Mutations in a nanobody against a Pseudomonas Arm DNA-binding domain

The surface covered by this nanobody consisted of an arginine-rich helical face and the hydrophobic side chains of neighbouring strands. It belongs to an Arm DNA-binding domain-containing protein from Pseudomonas. All structures and binding changes described here were predicted by computation, and none was observed experimentally.

Target sequence: MGTRMPLTALQVKNAAPRERDYGLADGGGLFLWIRAAGGKSWRFRFRLDAKQSHISLGTVDKVTLAQARGGCARFRRRLLRSYYQ

Starting nanobody: QVQLVESGGGLVQAGGSLRLSCAVSGRTSSTLAAGWFRQAPGKEREFVATIFVSFGIALYADSVKGRFTISRDTAKNMVFLQMNSLKIEDTALYYCAVDSLDEPGGDDPLSEYNYWGQGTQVTVSS

The predicted pose of the binder on its target:
């Protein structure tokens, strides 16, 4: 089992397209999705009712790493609050 | 930077239905969630429903599950609350709220939403 390191702003900036789409994890279900065509967007991976789902928050041009982390944390907090009530 | 206007409130008999609307304008591209809250006289404002706008997942307070449905029209920047089987205890001032990623949110359910409307009154009579 490998150790996960959070992304840095520089890693987000420097992430380059490859032959296929790929993702870089930040932790907590947040990851950066890099399209082969060159776009970068934030996605949140989460589980709801035993199903894994993903959402897209938007591109790195519109949403910073800090904003993506904040949104992911708030989304998770609301889900936990609903399930543990 | 985000403005919210609620409509659709009114007087309705118990067992009846109302549909609330919330027009969201301004900078809406960073919206994580929209929600409805309510405040009855002498009580604290309480959560009713929220929808995560980009993927349509909705969460409800236990007191309204099965009776209320939150929805959105992303093309028109509208959020709706369909309220069926209304009860006297649903009487309250209903507020639309938005959680925008442009602003830091707080740690409690109310402060997590950084933009609020002025509210629309719903009164349920026996």
């Amino acid at each position: 089992m490998g150790t996960r390191m959070p992304l840095t702003a520089l890693q987000v900036k420097n992430a380059a397209p490859r032959e296929r789409d790929y993702g870089l994890a930040d932790g907590g279900g947040l990851f950066l999705w890099i399209r082969a065509a060159g776009g970068k967007s934030w996605r949140f991976r989460f589980r709801l009712d035993a199903k894994q789902s993903h959402i897209s928050l938007g591109t790195v041009d519109k949403v910073t790493l800090a904003q993506a982390r904040g949104g992911c944390a708030r989304f998770r907090r609301r889900l936990l609050r609903s399930y543990y009530q | 930077q985000v403005q919210l206007v609620e409509s659709g409130g009114g007087l309705v008999q118990a067992g009846g239905s109302l549909r609330l609307s919330c027009a969201v304008s301004g900078r809406t591209s960073s919206t994580l969630a929209a929600g409805w809250f309510r405040q009855a006289p002498g009580k604290e404002r309480e959560f009713v429903a929220t929808i995560f706008v980009s993927f349509g997942i909705a969460l409800y307070a236990d007191s309204v599950k099965g009776r209320f449905t939150i929805s959105r029209d992303t093309a028109k920047n509208m959020v709706f609350l369909q309220m069926n089987s209304l009860k006297i205890e649903d009487t309250a001032l209903y507020y639309c709220a938005v959680d925008s990623l442009d602003e830091p949110g707080g740690d409690d359910p109310l402060s997590e939403y950084n933009y609020w409307g002025q509210g629309t009154q719903v009164t349920v009579s026996s």

Residues are numbered sequentially along each chain, without an antibody numbering scheme. At the start, the binder's CDR1 lay against target G71, CDR2 covered a patch including F46, I55 and F75, and CDR3 met R74, R77, R78 and R81. Each variant was built on and compared with the parent sequence, the best design up to that point.

I57M, in CDR2, appeared beneficial to predicted binding. The isoleucine had rested against F46 on a target strand, whereas the methionine met F75 on the helix. An unbranched, flexible side chain may fit more easily between these aromatic residues. The mutation was carried forward.

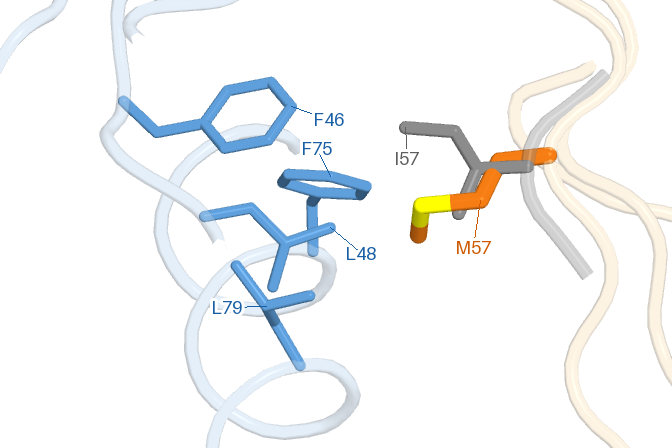
I57M near target F46, L48, F75 and L79, with the old side chain gray, the new one orange and target residues blue. The close-ups each come from a single predicted structure, whose polar contacts are dashed; the discussion ignores those that don't recur across predictions.

As a result of L32Y, in CDR1, predicted affinity decreased. The leucine had lain against target G71, where the absence of a side chain exposes the helix backbone. The variant could not be placed reliably on the target, so contacts offered no explanation. The parent sequence was kept.

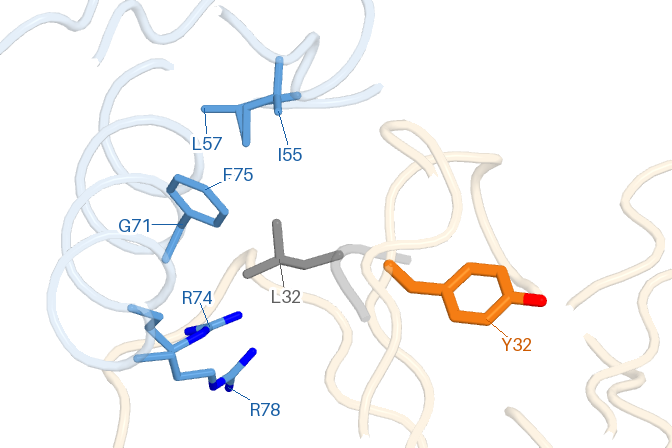
L32Y laid onto the earlier pose, near target I55, L57, G71, R74, F75 and R78.

With D99Y, in CDR3, predicted binding suffered greatly. The aspartate had formed salt bridges with target R74 and R78, and the variant had no dependable pose. A bulky, neutral ring presumably could not replace a compact negative charge between arginines. D99 stayed.

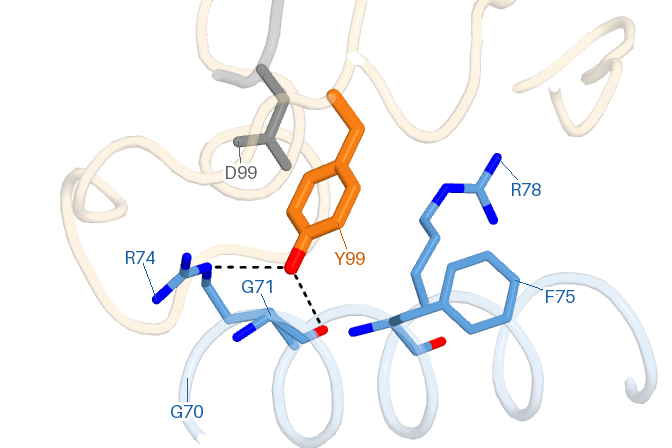
D99Y near target G70, G71, R74, F75 and R78.

S100R, in CDR3, likely made a better binder than the parent sequence, by prediction. The serine's backbone had hydrogen-bonded to target R74, which the arginine only grazed, and binder G106 lost its backbone hydrogen bond to R77. However, binder D99 and E112 now packed against R74, and binder L101 against target L57. The benefit may have come from a resettled loop, since the arginine itself made so little contact. It was retained.

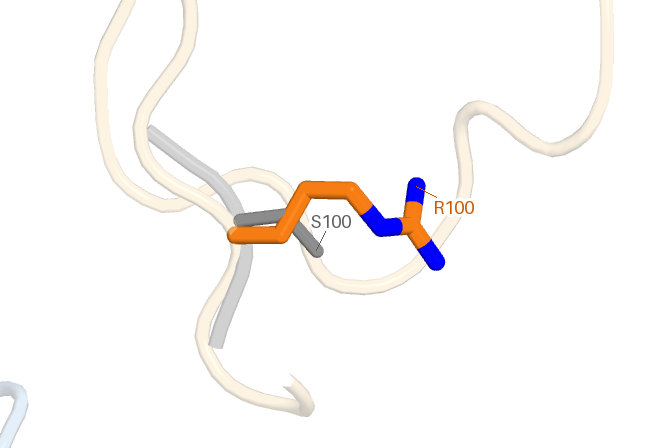
S100R, with no target residue close enough to be drawn.

After Y113L, in CDR3, the modelled interface was plausibly much less stable. The tyrosine had both lain against target R78 and hydrogen-bonded to it. No reliable pose emerged with leucine, which has neither a flat ring nor a hydroxyl to offer an arginine. It was dropped.

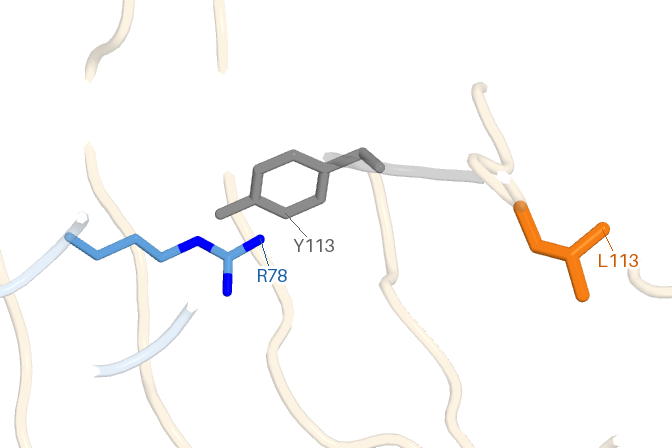
Y113L laid onto the earlier pose, beside target R78.

D102P, in CDR3, appeared highly detrimental to predicted binding. The aspartate had only brushed target K62 and Q67, yet the variant's placement became uncertain. Such light contacts hardly explained the loss, but proline restricts the backbone and may have distorted the loop. D102 was kept.

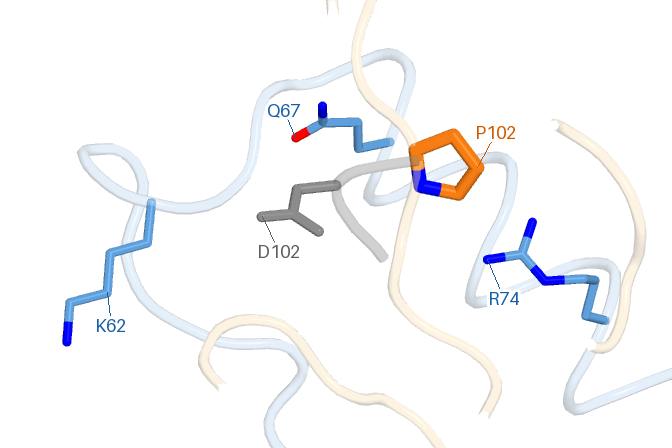
D102P laid onto the earlier pose, near target K62, Q67 and R74.

As a result of G106N, also in CDR3, computed affinity decreased. The glycine had been marginally in contact with target R74 and R77, and the asparagine with R74 alone. Elsewhere, binder D107 lost its salt bridge to R77, P109 its packing on R81, and Y113 its hydrogen bond to R78. Glycine probably allowed a loop shape that positioned these residues, and it remained.

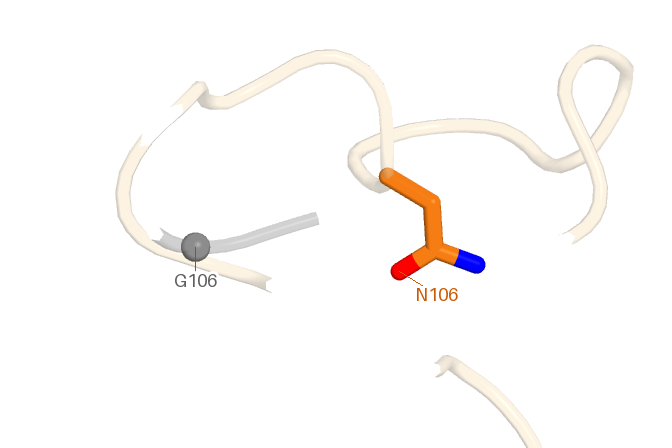
G106N with the old binder laid onto the new pose, and no target residue close enough to be drawn.

With F52D, in CDR2, predicted binding suffered severely. The phenylalanine had covered target F75 and R78, and the variant found no trustworthy pose. Although aspartate can pair with arginine, this spot seemed to need a broad nonpolar surface, and burying a charge beside F75 would be costly. The mutation was discarded.

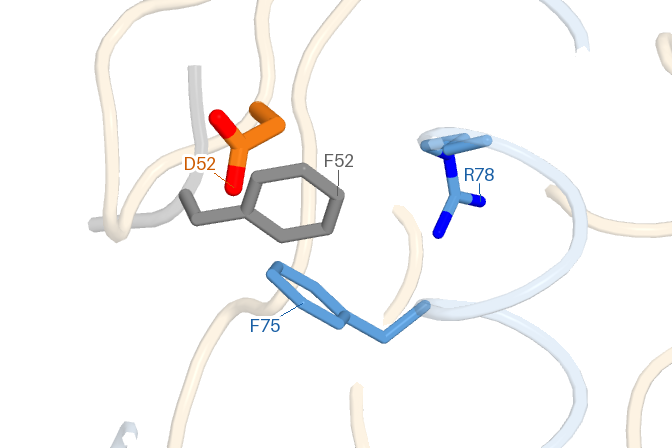
F52D beside target F75 and R78.

D99E, in CDR3, was predicted to give a far poorer binder than the parent sequence. The aspartate had packed against target R74 and R78 and formed salt bridges with both, while the glutamate variant could not be confidently positioned. Because the charge was unchanged, the extra methylene probably misplaced the carboxylate. The aspartate stayed.

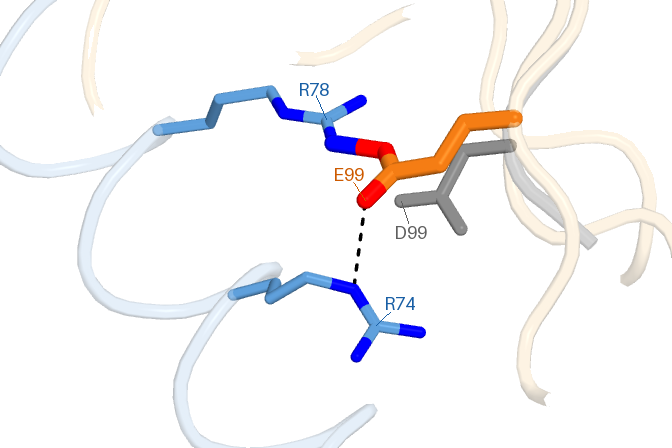
D99E beside target R74 and R78.

After G105T, in CDR3, the modelled interface was plausibly more stable. The glycine had made no consistent contact, whereas threonine hydrogen-bonded to target R74 and packed against it. Its hydroxyl and methyl groups seemed suited to an arginine's polar tip and aliphatic stem. Binder framework residue Y60 also gained a backbone hydrogen bond to target Q85, though binder E112 stopped packing on R78. T105 joined the parent sequence.

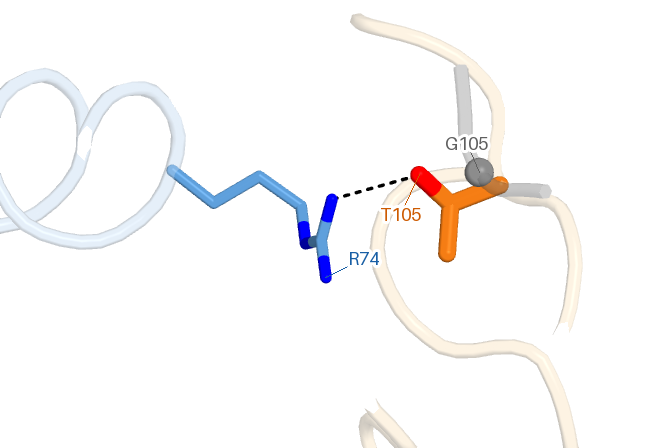
G105T beside target R74.

F55P, in CDR2, appeared detrimental to predicted binding. The phenylalanine had spanned target F46 and I55, but proline reached only I55. Binder S54 lost its hydrogen bond to the backbone of target S56, and binder Y60 its bond to Q85. A small, rigid residue probably covered less of the hydrophobic strands and altered the turn. F55 was kept.

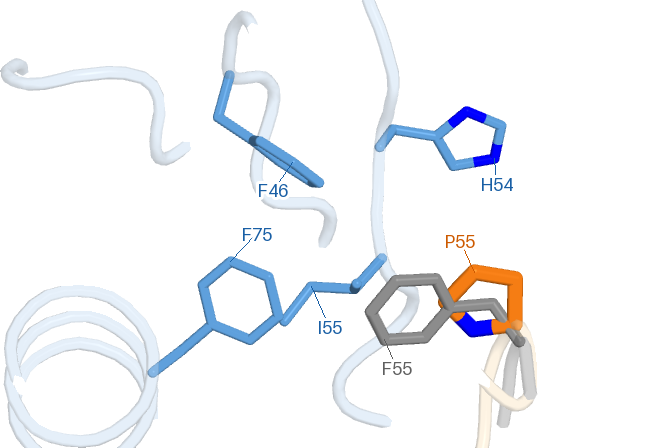
F55P near target F46, H54, I55 and F75.

As a result of L32Y, tried in CDR1 of the updated parent sequence, predicted affinity decreased sharply. The leucine's contact with target G71 vanished, the tyrosine found no steady partner, and the binder shifted. Binder E103 gained a backbone hydrogen bond to R74, but D99 stopped packing on R78, L101 left target L57, and S54 lost its bond to S56. In this sequence context the ring apparently could not settle against the helix, and it was not adopted.

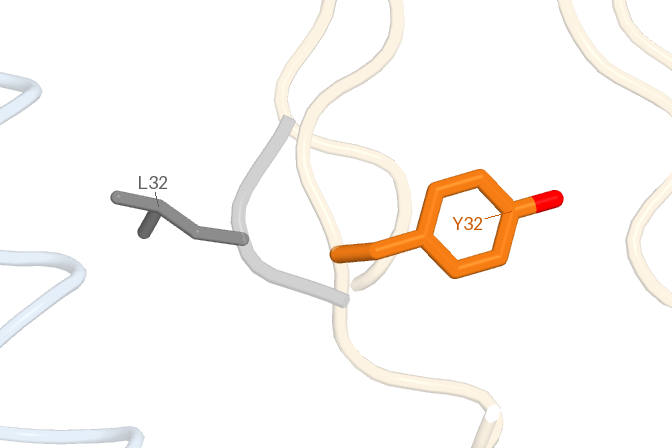
L32Y with the old binder laid onto the new pose, and no target residue close enough to be drawn.

With D107R, in CDR3, predicted binding was essentially unaffected. The salt bridge to target R77 disappeared, and the arginine made no lasting contact. Binder M57 gained packing on target L79, while binder R27 came near the like-charged target K62. The salt bridge thus seemed dispensable, or its loss was offset. The parent sequence stood.

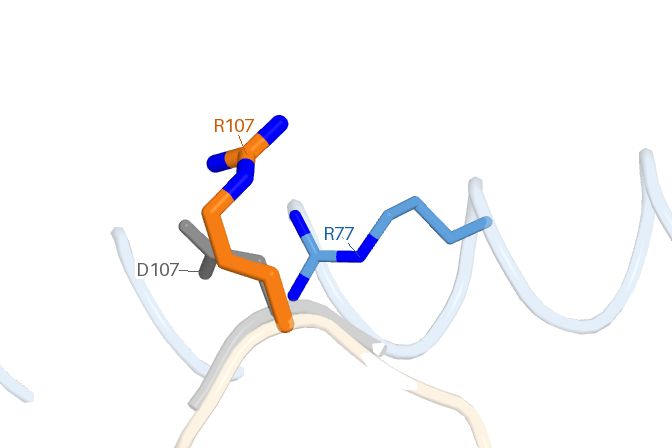
D107R near target R77.

A33W in CDR1, F52Y in CDR2 and L101S in CDR3 together gave what was predicted to be a far poorer binder than the parent sequence. Where alanine had scarcely reached target R78, tryptophan packed on F75 and R78. Binder residue 52 exchanged R78 for target I55, kept F75 and hydrogen-bonded to the S56 backbone. Serine largely gave up the leucine's packing on target L57 and V63. Binder F47, M57 and P109 gained contacts, but L32 left target G71 and L59 left L79. Crowding around F75 and lost hydrophobic cover were both possible causes, and no single mutation could be blamed. None was kept.

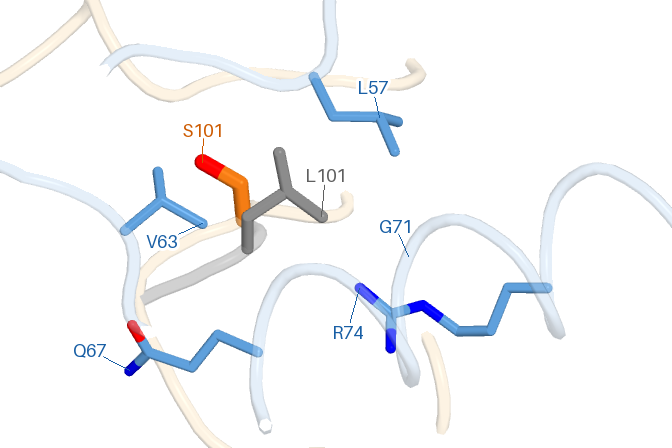
L101S near target L57, V63, Q67, G71 and R74.

After Y113S, in CDR3, the modelled interface was plausibly far less stable. Serine hardly reached target R78, losing the tyrosine's packing and hydrogen bond. Binder T105 also lost its hydrogen bond to R74, Y60 its bond to Q85, and L101 its contact with V63. Together with Y113L, this suggested that neither a hydroxyl nor aliphatic bulk could replace the tyrosine, which stayed.

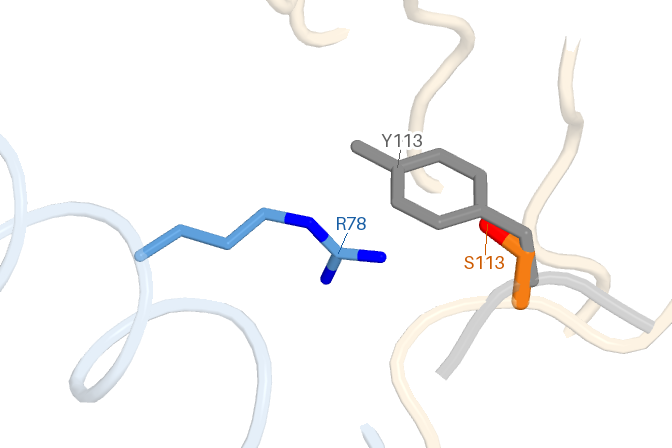
Y113S beside target R78.

T31I and L32Y in CDR1, combined with D107E in CDR3, appeared beneficial to predicted binding. Binder residue 31 had no steady contact before or after. This time the tyrosine kept the leucine's contact with target G71, hydrogen-bonded to its backbone and reached target L57. The glutamate replaced the salt bridge to R77 with packing and made a backbone hydrogen bond to R81. Binder M57 gained target F46 as binder F55 left it, Y60 switched its bond from Q85 to S82, R100 gained a backbone hydrogen bond to R74, and S54 lost its bond to S56. Since L32Y alone had fared worse both times, its fit probably depended on one or both companions, although no variant separated them. All three were kept.

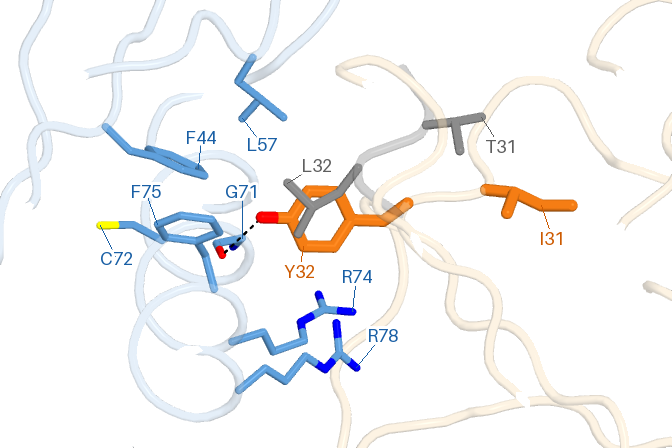
L32Y and T31I near target F44, L57, G71, C72, R74, F75 and R78.

The best design overall thus carried T31I, L32Y, I57M, S100R, G105T and D107E. It had a confidently modelled interface and was predicted to bind far better than the starting nanobody.

Final nanobody: QVQLVESGGGLVQAGGSLRLSCAVSGRTSSIYAAGWFRQAPGKEREFVATIFVSFGMALYADSVKGRFTISRDTAKNMVFLQMNSLKIEDTALYYCAVDRLDEPTGEDPLSEYNYWGQGTQVTVSS

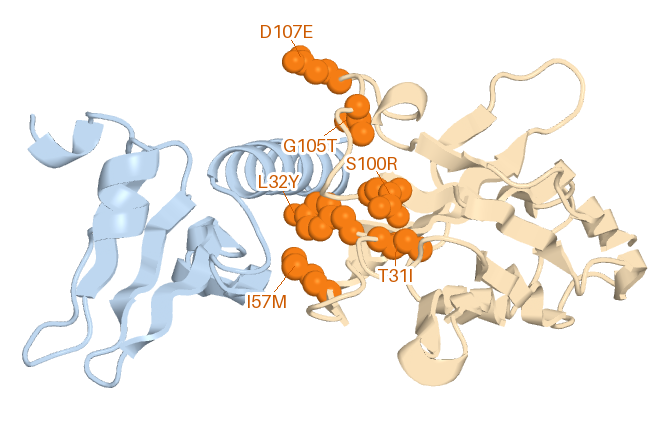
The final complex, with the target pale blue, the binder pale orange and side chains that differ from the start shown as orange spheres.

The predictions favored precise partners for the target's arginines: a short aspartate at binder position 99 between R74 and R78, tyrosine at 113 against R78, and threonine at 105 beside R74. Binder E112, never varied, bridged R77, R78 and R81. Over the target's hydrophobic patch, they favored phenylalanines at binder positions 52 and 55 and methionine at 57, with leucines at 59 and 101 covering target L79, L57 and V63. Arginine was preferred to serine at 100, and position 107 tolerated charge reversal. They disfavored replacing D99 or Y113, putting an acid at 52, introducing proline at 55 or 102, and exchanging G106 for asparagine. Tyrosine at 32 was favored only in the company of I31 and E107.